Our target was a bacterial toxin, possibly just one domain of it, and our binder was a nanobody of 117 residues.

The target sequence: MKVHKSALKHGIPEEDSIYAATWALWIEDLDEDSPARQLRLGFDQSGRLLEIVLLVFDSGNELIIHSMKARPHMKNLLP

The starting nanobody: EVQLVESGGGLVQTGGSLRLSCTASGSFSFDGAAGWYRQVPGTQYELVAGIKNDDYFNYEDSVKGRFTISRDNAKNTLYLQMNSLKPEDTGMYYCAGRGKGRRKLSWGQGTQVTVSS

Co-folded model of the target and the binder:
Amino acid sequence: MKVHKSALKHGIPEEDSIYAATWALWIEDLDEDSPARQLRLGFDQSGRLLEIVLLVFDSGNELIIHSMKARPHMKNLLP
Amino acid sequence: EVQLVESGGGLVQTGGSLRLSCTASGSFSFDGAAGWYRQVPGTQYELVAGIKNDDYFNYEDSVKGRFTISRDNAKNTLYLQMNSLKPEDTGMYYCAGRGKGRRKLSWGQGTQVTVSS
């Protein structure tokens, strides 16, 4: 799993983004295209809920393209 | 259709042990990232323990040294061994994971763990 430069613009460190995406509580495909775009919600190591968008390539490679502190209403998606 | 079925929860005294099991059915296989999550009603879900590729583990700080996550791919089962249980461990425990080649997270229905004083 790698982090694209575009995912750094909200000041989330790469390691926090990878952690939250790896152990996400919520995963949803945003489209049926290839590479697939996924929304993930997961906590980073400091307890912040992150809102993450990543690409899943046909190879199985994953690229995080967006990472930010989750908007307040996103908690409603958690199980 | 994929179903994850948790078992092994129950009532136990402080200092006791439980082993949670999560058996997958259908086309699901535990060969990606998988984990156990817990929730006390009115609180946030938390990752208790996670496993990826059988060699990458993550534990919530309060359970380190007491809980052990493992899986048996031949039985398609994820385990959580819980030792030295505390009242703070009380909650609903859910297993979750991605199956082979799957992009969607699957969740079980949960198993209740209650630790009495």
């Amino acid at each position: 799993m790698k982090v694209h430069k575009s995912a750094l613009k909200h000041g989330i460190p790469e390691e926090d983004s990878i952690y939250a995406a790896t152990w996400a509580l919520w995963i949803e495909d945003l489209d049926e295209d290839s590479p697939a775009r996924q929304l993930r919600l997961g906590f980073d190591q400091s307890g912040r809920l992150l809102e993450i968008v990543l690409l899943v390539f046909d190879s199985g490679n994953e690229l995080i393209i967006h990472s930010m502190k989750a908007r307040p209403h996103m908690k409603n998606l958690l199980p | 259709e994929v179903q994850l079925v948790e078992s092994g929860g129950g009532l136990v005294q402080t200092g006791g042990s439980l082993r949670l099991s999560c058996t997958a059915s259908g086309s699901f296989s535990f060969d990606g990232a998988a984990g156990w999550y817990r929730q006390v009603p009115g609180t946030q879900y938390e990752l208790v323990a996670g496993i990826k590729n059988d060699d990458y583990f993550n534990y919530e700080d309060s359970v380190k040294g007491r809980f052990t996550i493992s899986r048996d791919n031949a039985k398609n089962t994820l385990y959580l061994q819980m030792n030295s249980l505390k009242p703070e461990d009380t909650g609903m425990y859910y297993c979750a994971g991605r199956g082979k080649g799957r992009r969607k997270l699957s969740w079980g229905q949960g198993t209740q763990v209650t630790v009495s004083s």

The site on the toxin took in helical residues Tyr19, Thr22 and Trp23, a strand running from Leu25 to Asp29, further strand residues including Gln38, Phe43, Gly60 and Glu62, and loop residues Ala24 and Pro79. Numbering is sequential along each chain, with no antibody scheme. Every structure was a model, and every effect on binding was predicted from modelled interfaces, not measured. Each trial mutated the best nanobody so far, which I'll call the parent.

Trial 1 changed Ile51 to Phe and Tyr56 to Trp, both in CDR2. The starting design had no reliable placement on the toxin, so neither had contacts to speak of. All told, the variant was predicted to bind more weakly. It too lacked a dependable pose, leaving no contacts to explain why.

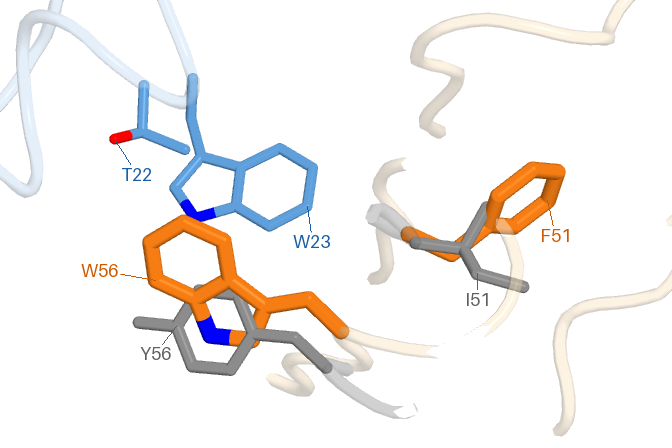
Ile51 to Phe and Tyr56 to Trp with target Thr22 and Trp23; in all close-ups, old side chains are gray, new ones orange and target residues blue. These views use one predicted model apiece and draw its polar contacts as dashes; a bond that most other predictions lack is treated as absent in the text.

Trial 2 changed Gly50 to Ile in CDR2 and Leu105 to Ala in CDR3, again with no known contacts. With these mutations, recognition of the target was expected to deteriorate. The placement stayed uncertain, and the added bulk could not be judged apart from the bulk removed.

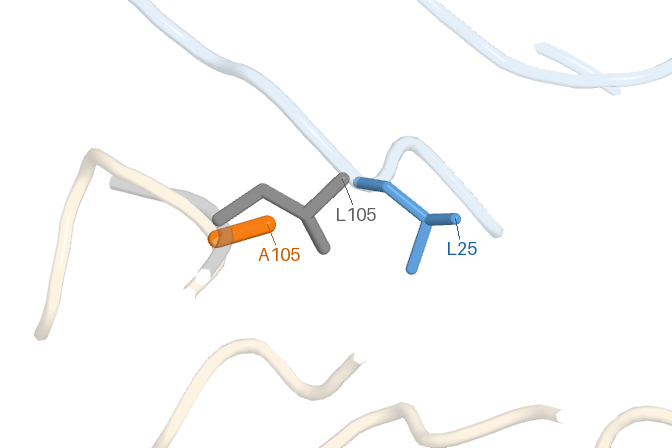
Leu105 to Ala with target Leu25, the old binder laid onto the new pose.

Trial 3 changed Asn58 to Leu in CDR2 and Lys104 to Met in CDR3, neither with an established partner. The prediction for this pair was reduced affinity. Trading two polar side chains for greasy ones produced no convincing pose, and the starting design remained the parent.

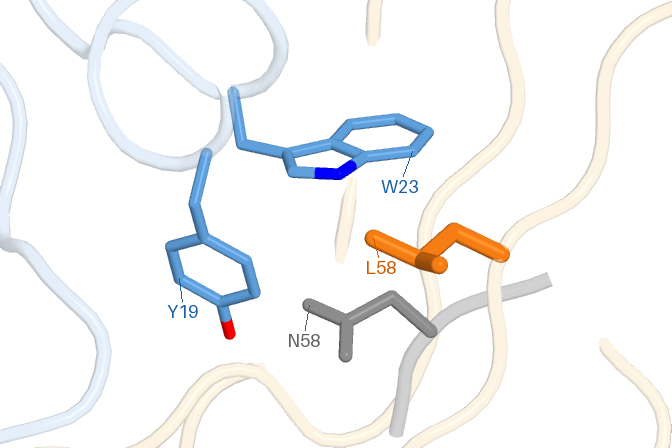
Asn58 to Leu with target Tyr19 and Trp23.

Trial 4 changed Arg98 to Ile in CDR3, where the arginine had no assignable contacts. This variant was predicted to bind more strongly, and it became the parent. The model now settled into a credible pose, with Ile98 against target Ile27. A compact hydrocarbon probably suited that nonpolar neighbour better than a long, charged side chain, which is costly to bury.

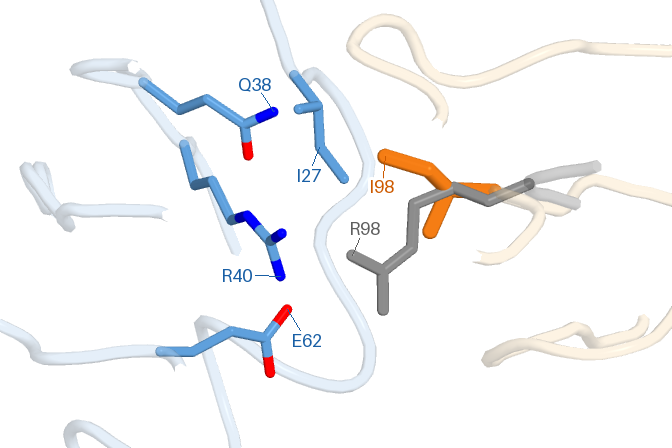
Arg98 to Ile with target Ile27, Gln38, Arg40 and Glu62.

Trial 5 changed Asn58 to Glu and Leu105 to Val. Asn58 had rested on target Tyr19 and Trp23, hydrogen bonding to the tyrosine, while Leu105 lay against target Leu25 and Ile27. Recognition was expected to improve, and both mutations were carried forward.

Glu58 kept both aromatic contacts without the hydrogen bond. Val105 added target Trp26 to its partners, and the binder's Ala33 came to rest on target Trp23. Valine branches close to the backbone and favors extended chains, so it may have fitted this strand better, though either mutation could have supplied the gain.

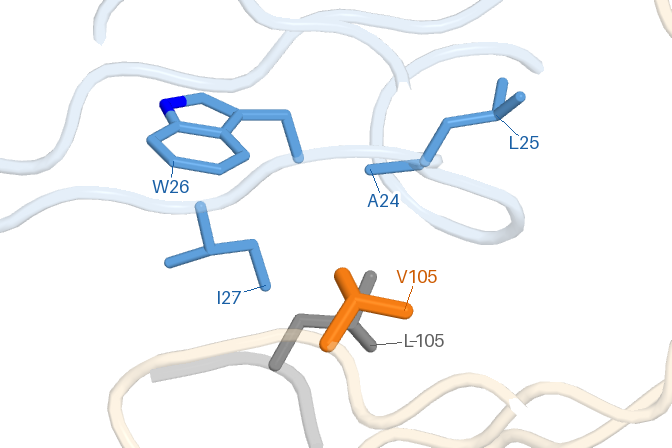
Leu105 to Val with target Ala24, Leu25, Trp26 and Ile27.

Trial 6 changed Ala33 to Glu in CDR1, Gly50 to Arg, and Arg103 to Ala in CDR3. Ala33 had sat on target Trp23, Gly50 had grazed that same ring, and Arg103 had lain against target Asp29 in a salt bridge. The predicted effect was a large loss of affinity. No reliable pose survived. Crowding the tryptophan with charged groups and deleting the salt bridge were both plausible causes.

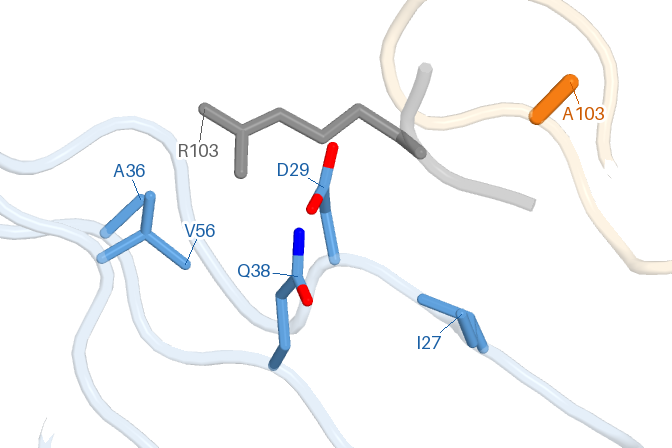
Arg103 to Ala with target Ile27, Asp29, Gln38 and Val56.

Trial 7 changed Ile98 to Val, shortening the side chain that met target Ile27. All told, the variant was predicted to bind about as well as the parent, which stayed in place. Val98 only brushed Ile27. That suggested the earlier gain at this position owed more to replacing arginine with something small and nonpolar than to close packing.

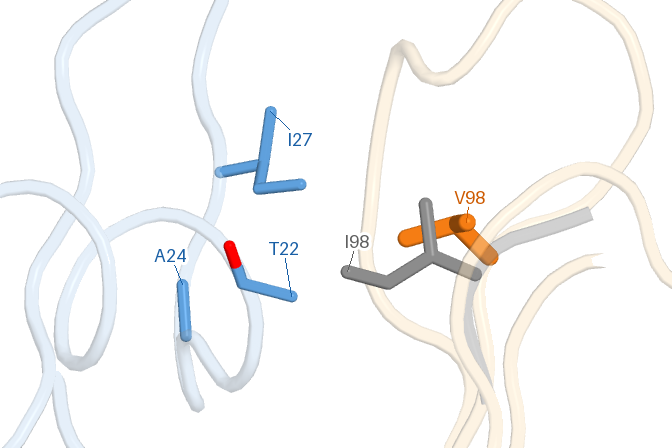
Ile98 to Val with target Thr22, Ala24 and Ile27.

Trial 8 changed Tyr56 to Gln and Glu58 to Leu. Both old residues had leaned on target Trp23, and Glu58 on target Tyr19 as well. Recognition was expected to deteriorate sharply. The model could no longer place the nanobody with confidence. Leucine at 58 had now appeared in two losing pairs, hinting that this spot preferred a polar tip, although it was never tested alone.

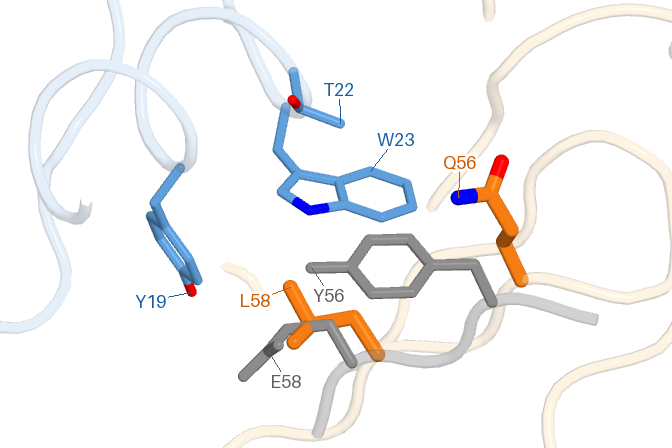
Tyr56 to Gln and Glu58 to Leu with target Tyr19, Thr22 and Trp23.

Trial 9 changed Gly50 to Gln, at the edge of target Trp23, and Arg103 to Lys, at the salt bridge with target Asp29. The pair was predicted to be strongly affinity-reducing. The pose dissolved even though the positive charge was preserved. Perhaps lysine could not reproduce arginine's reach and forked hydrogen bonding, or perhaps glutamine did not fit where glycine had been.

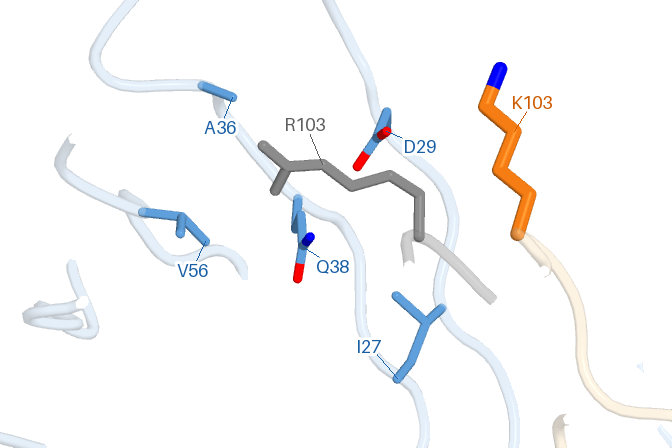
Arg103 to Lys with target Ile27, Asp29, Gln38 and Val56.

Trial 10 changed Ala34 to Met in CDR1 and Val105 to Thr. Ala34 had made glancing contact with target Trp23, and Val105 had nestled against target Leu25, Trp26 and Ile27. The variant was predicted to bind much more weakly.

Met34 hardly engaged the tryptophan either. Thr105 hydrogen bonded to the backbone of target Leu25 and Ile27 and still touched Leu25 and Trp26, but no longer packed against Ile27. The binder's Tyr45 moved from target Leu25 to Phe43, and its Lys104 met target Trp26. The new hydrogen bonds apparently could not offset lost nonpolar packing, extra bulk at 34, or both.

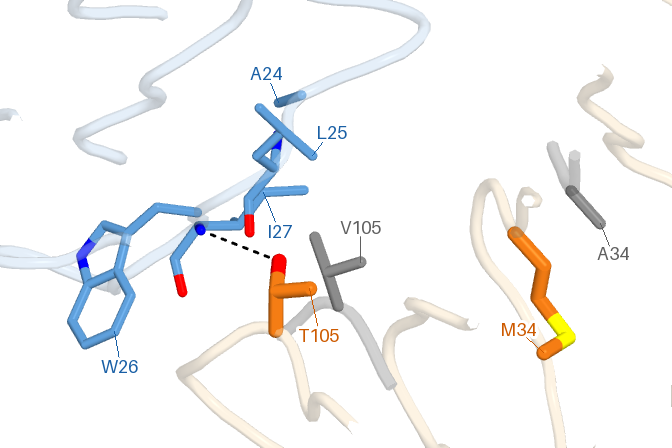
Ala34 to Met and Val105 to Thr with target Ala24, Leu25, Trp26 and Ile27.

Trial 11 changed Ala33 to Phe and Ala34 to Val, the first of which had pressed on target Trp23 while the second skimmed it. Recognition was expected to fall steeply. The new residues met the tryptophan much as before. The binder's Lys52 gained target Thr22 and Trp23, and its Tyr45 gained target Phe43, but its framework Gln44 lost a hydrogen bond to the backbone of target Gly47. The larger side chains may have nudged the whole nanobody out of position.

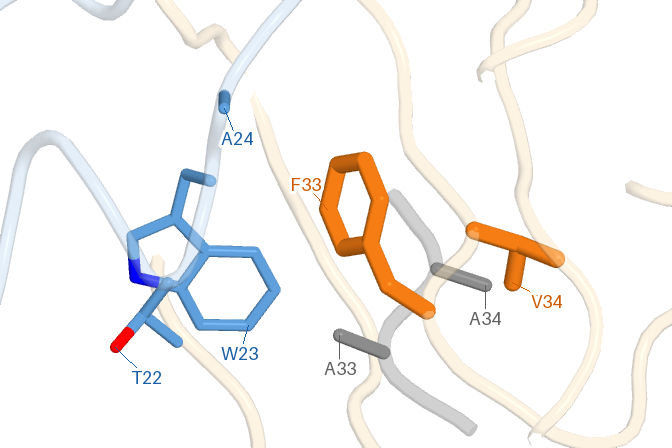
Ala33 to Phe and Ala34 to Val with target Thr22, Trp23 and Ala24.

Trial 12 changed Ala33 to Pro, on its own, at that same contact with target Trp23. The prediction was affinity-neutral, and the parent was retained. Pro33 lightly touched target Thr22 and Trp23. Its compact ring seemed to be accommodated without adding anything useful.

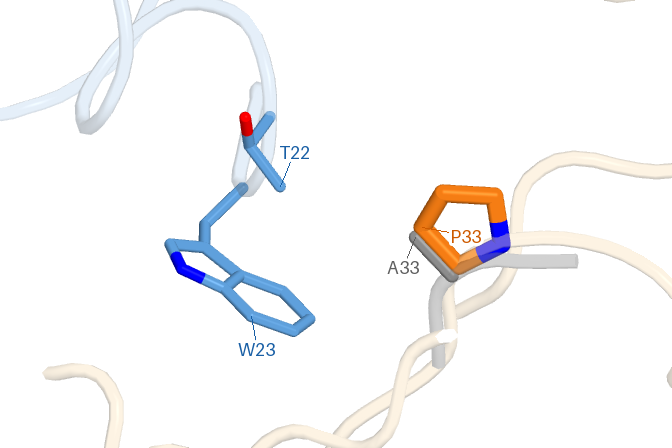
Ala33 to Pro with target Thr22 and Trp23.

Trial 13 changed Gly50 to Asn, beside target Trp23, and Arg103 to Ile, removing the partner of target Asp29. All told, predicted binding was far weaker. There was no trustworthy pose. Isoleucine cannot make a salt bridge, but every mutation at 103 came with one at 50, so their costs could not be separated.

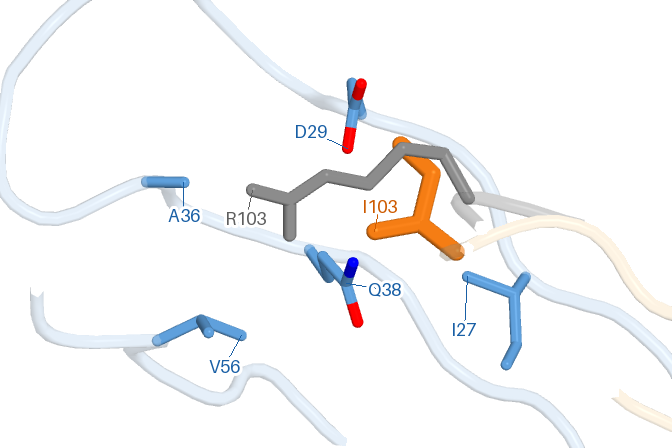
Arg103 to Ile with target Ile27, Asp29, Gln38 and Val56, the variant laid onto the earlier design's pose.

Trial 14 changed Ala34 to Ser and, in CDR2, Asn53 to Ser. Ala34 had only grazed target Trp23, and Asn53 had no lasting contact. Recognition was expected to improve, and this became the parent. Ser34 still just grazed the ring and Ser53 found no steady partner, so the contacts did not explain the gain. An effect on the shape of the loops was one possibility.

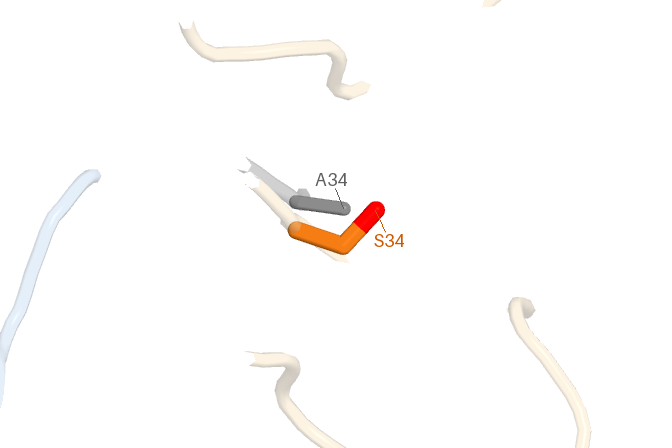
Ala34 to Ser, with no target residue close enough to be drawn.

Trial 15 changed Lys52 to Thr and Lys104 to Arg. Lys52 had brushed target Thr22, Trp23 and Glu62, and Lys104 had brushed target Ile27. Together they were predicted to reduce affinity. Thr52 settled against Trp23, while Arg104 remained marginal. Losing a positive charge near the acidic Glu62 may have cost more than the new packing returned.

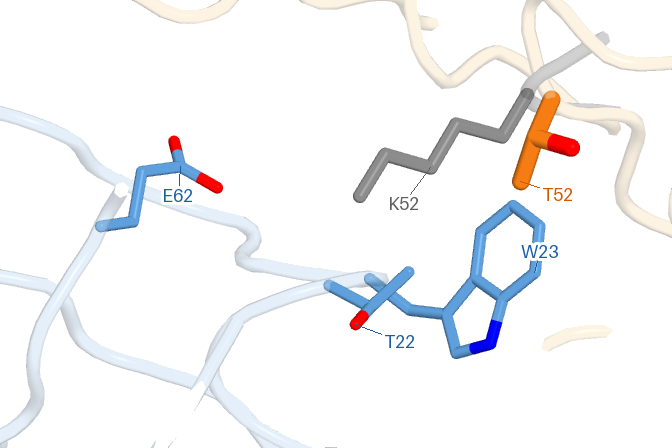
Lys52 to Thr with target Thr22, Trp23 and Glu62.

Trial 16 changed Gly32 to Asn, Ala33 to Pro and Lys104 to Arg. Gly32, in CDR1, had no steady partner, Ala33 lay on target Trp23, and Lys104 skimmed target Ile27. The variant was predicted to bind more strongly, and all three mutations were kept.

Pro33 now sat against both target Thr22 and Trp23, and the binder's Arg102 gained packing on target Gly60. Asn32 made no lasting contact, and Arg104 still only skimmed Ile27. Replacing glycine and adding proline may have stiffened CDR1 in a useful shape. But proline alone had been neutral in an earlier parent, so no single mutation could take the credit.

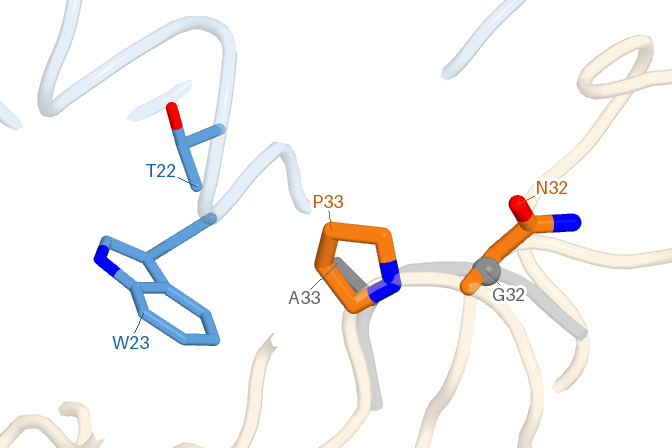
Gly32 to Asn and Ala33 to Pro with target Thr22 and Trp23.

Trial 17 changed Asp55 to Gly and Tyr56 to Ser in CDR2. Only the tyrosine had a steady contact, with target Trp23. Recognition was expected to continue essentially unaltered, and the parent stayed. Neither new residue held on to the target, but the binder's Lys52 moved against Trp23, perhaps making up for the missing ring.

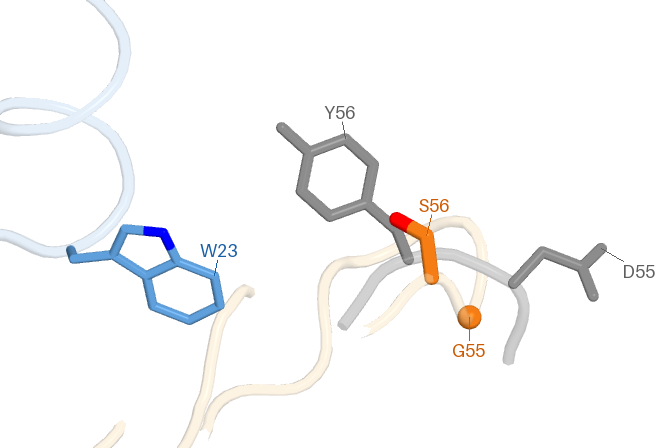
Asp55 to Gly and Tyr56 to Ser with target Trp23.

Trial 18 changed Pro33 to Leu, where proline had rested on target Thr22 and Trp23. This single mutation was predicted to cut affinity severely. Leu33 kept both partners, yet the binder's Tyr45 lost target Leu25, its Tyr56 lost target Trp23, and its Arg102 lost a hydrogen bond to the backbone of target Gly60. Since alanine had been tolerated here, excess size seemed the likelier cause than lost rigidity. A side chain can keep its own contacts while disturbing those across the interface.

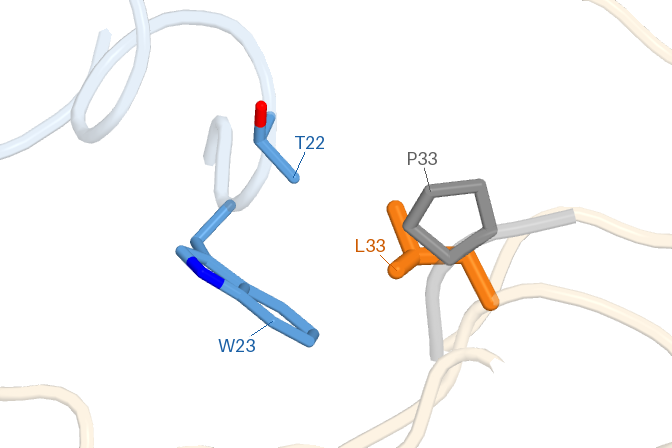
Pro33 to Leu with target Thr22 and Trp23.

Trial 19 changed Asp54 to Ser and Tyr56 to Ser. Asp54 had no regular partner, while Tyr56 lay against target Trp23. All told, the variant was predicted to bind no differently, and it was not adopted. Neither serine made a steady contact, and the binder's Lys52 closed on target Thr22 and Trp23. Once again the tyrosine looked dispensable, possibly because its neighbour could cover for it.

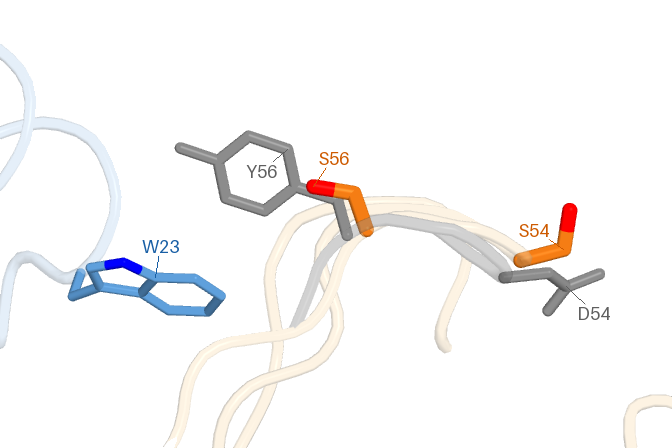
Asp54 to Ser and Tyr56 to Ser with target Trp23.

The best design overall was therefore the one from trial 16. It carried Gly32 to Asn, Ala33 to Pro, Ala34 to Ser, Asn53 to Ser, Asn58 to Glu, Arg98 to Ile, Lys104 to Arg and Leu105 to Val. It was predicted to bind far better than the start, with a confidently modelled interface.

Its sequence: EVQLVESGGGLVQTGGSLRLSCTASGSFSFDNPSGWYRQVPGTQYELVAGIKSDDYFEYEDSVKGRFTISRDNAKNTLYLQMNSLKPEDTGMYYCAGIGKGRRRVSWGQGTQVTVSS

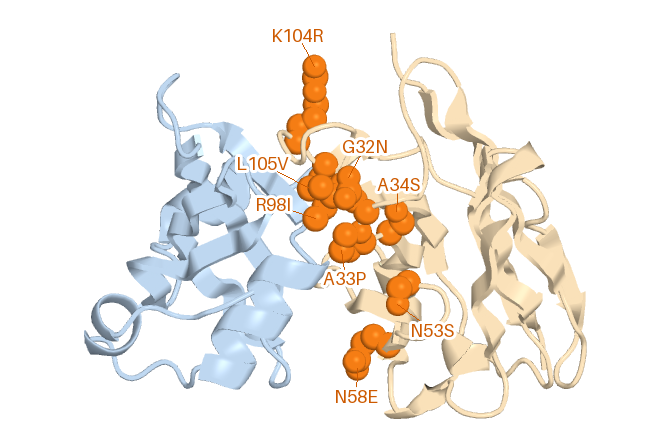
The whole final complex, with the target pale blue, the binder pale orange and side chains that differ from the start as orange spheres.

So what did this toxin want from a binder? The predictions favored nonpolar cover for the target strand from Leu25 to Ile27, with isoleucine or valine at binder position 98 and valine at 105. Around target Trp23 they favored a compact residue at 33, proline or alanine, a small one at 34 and glycine at 50. Polar Glu58 lay against target Tyr19 and Trp23, while the ring at 56 was optional. Two binder arginines supplied charge pairing: Arg103 with target Asp29, and Arg102 with target Glu62, alongside hydrogen bonds to target Gln38 and Gly60.

The framework carried much of the modelled interface too, though these positions were never varied. The binder's Tyr37, Tyr45 and Trp107 gathered around target Leu25 and hydrogen bonded to the backbone of target Trp23, Pro79 and Leu25, respectively. Its Leu47 met target Trp23, and its Gln44 met target Phe43 and Gly47.

The clearest things to avoid were arginine at 98 and bulk at 33. Larger residues at 34 or 50, leucine at 58, threonine at 52, alanine or threonine at 105, and any replacement of Arg103 were also suspect, though each was tried only alongside other mutations. Above all, the predictions favored compact side chains around the target's tryptophan and its neighbouring strand, leaving the framework and the two arginines free to reach their partners.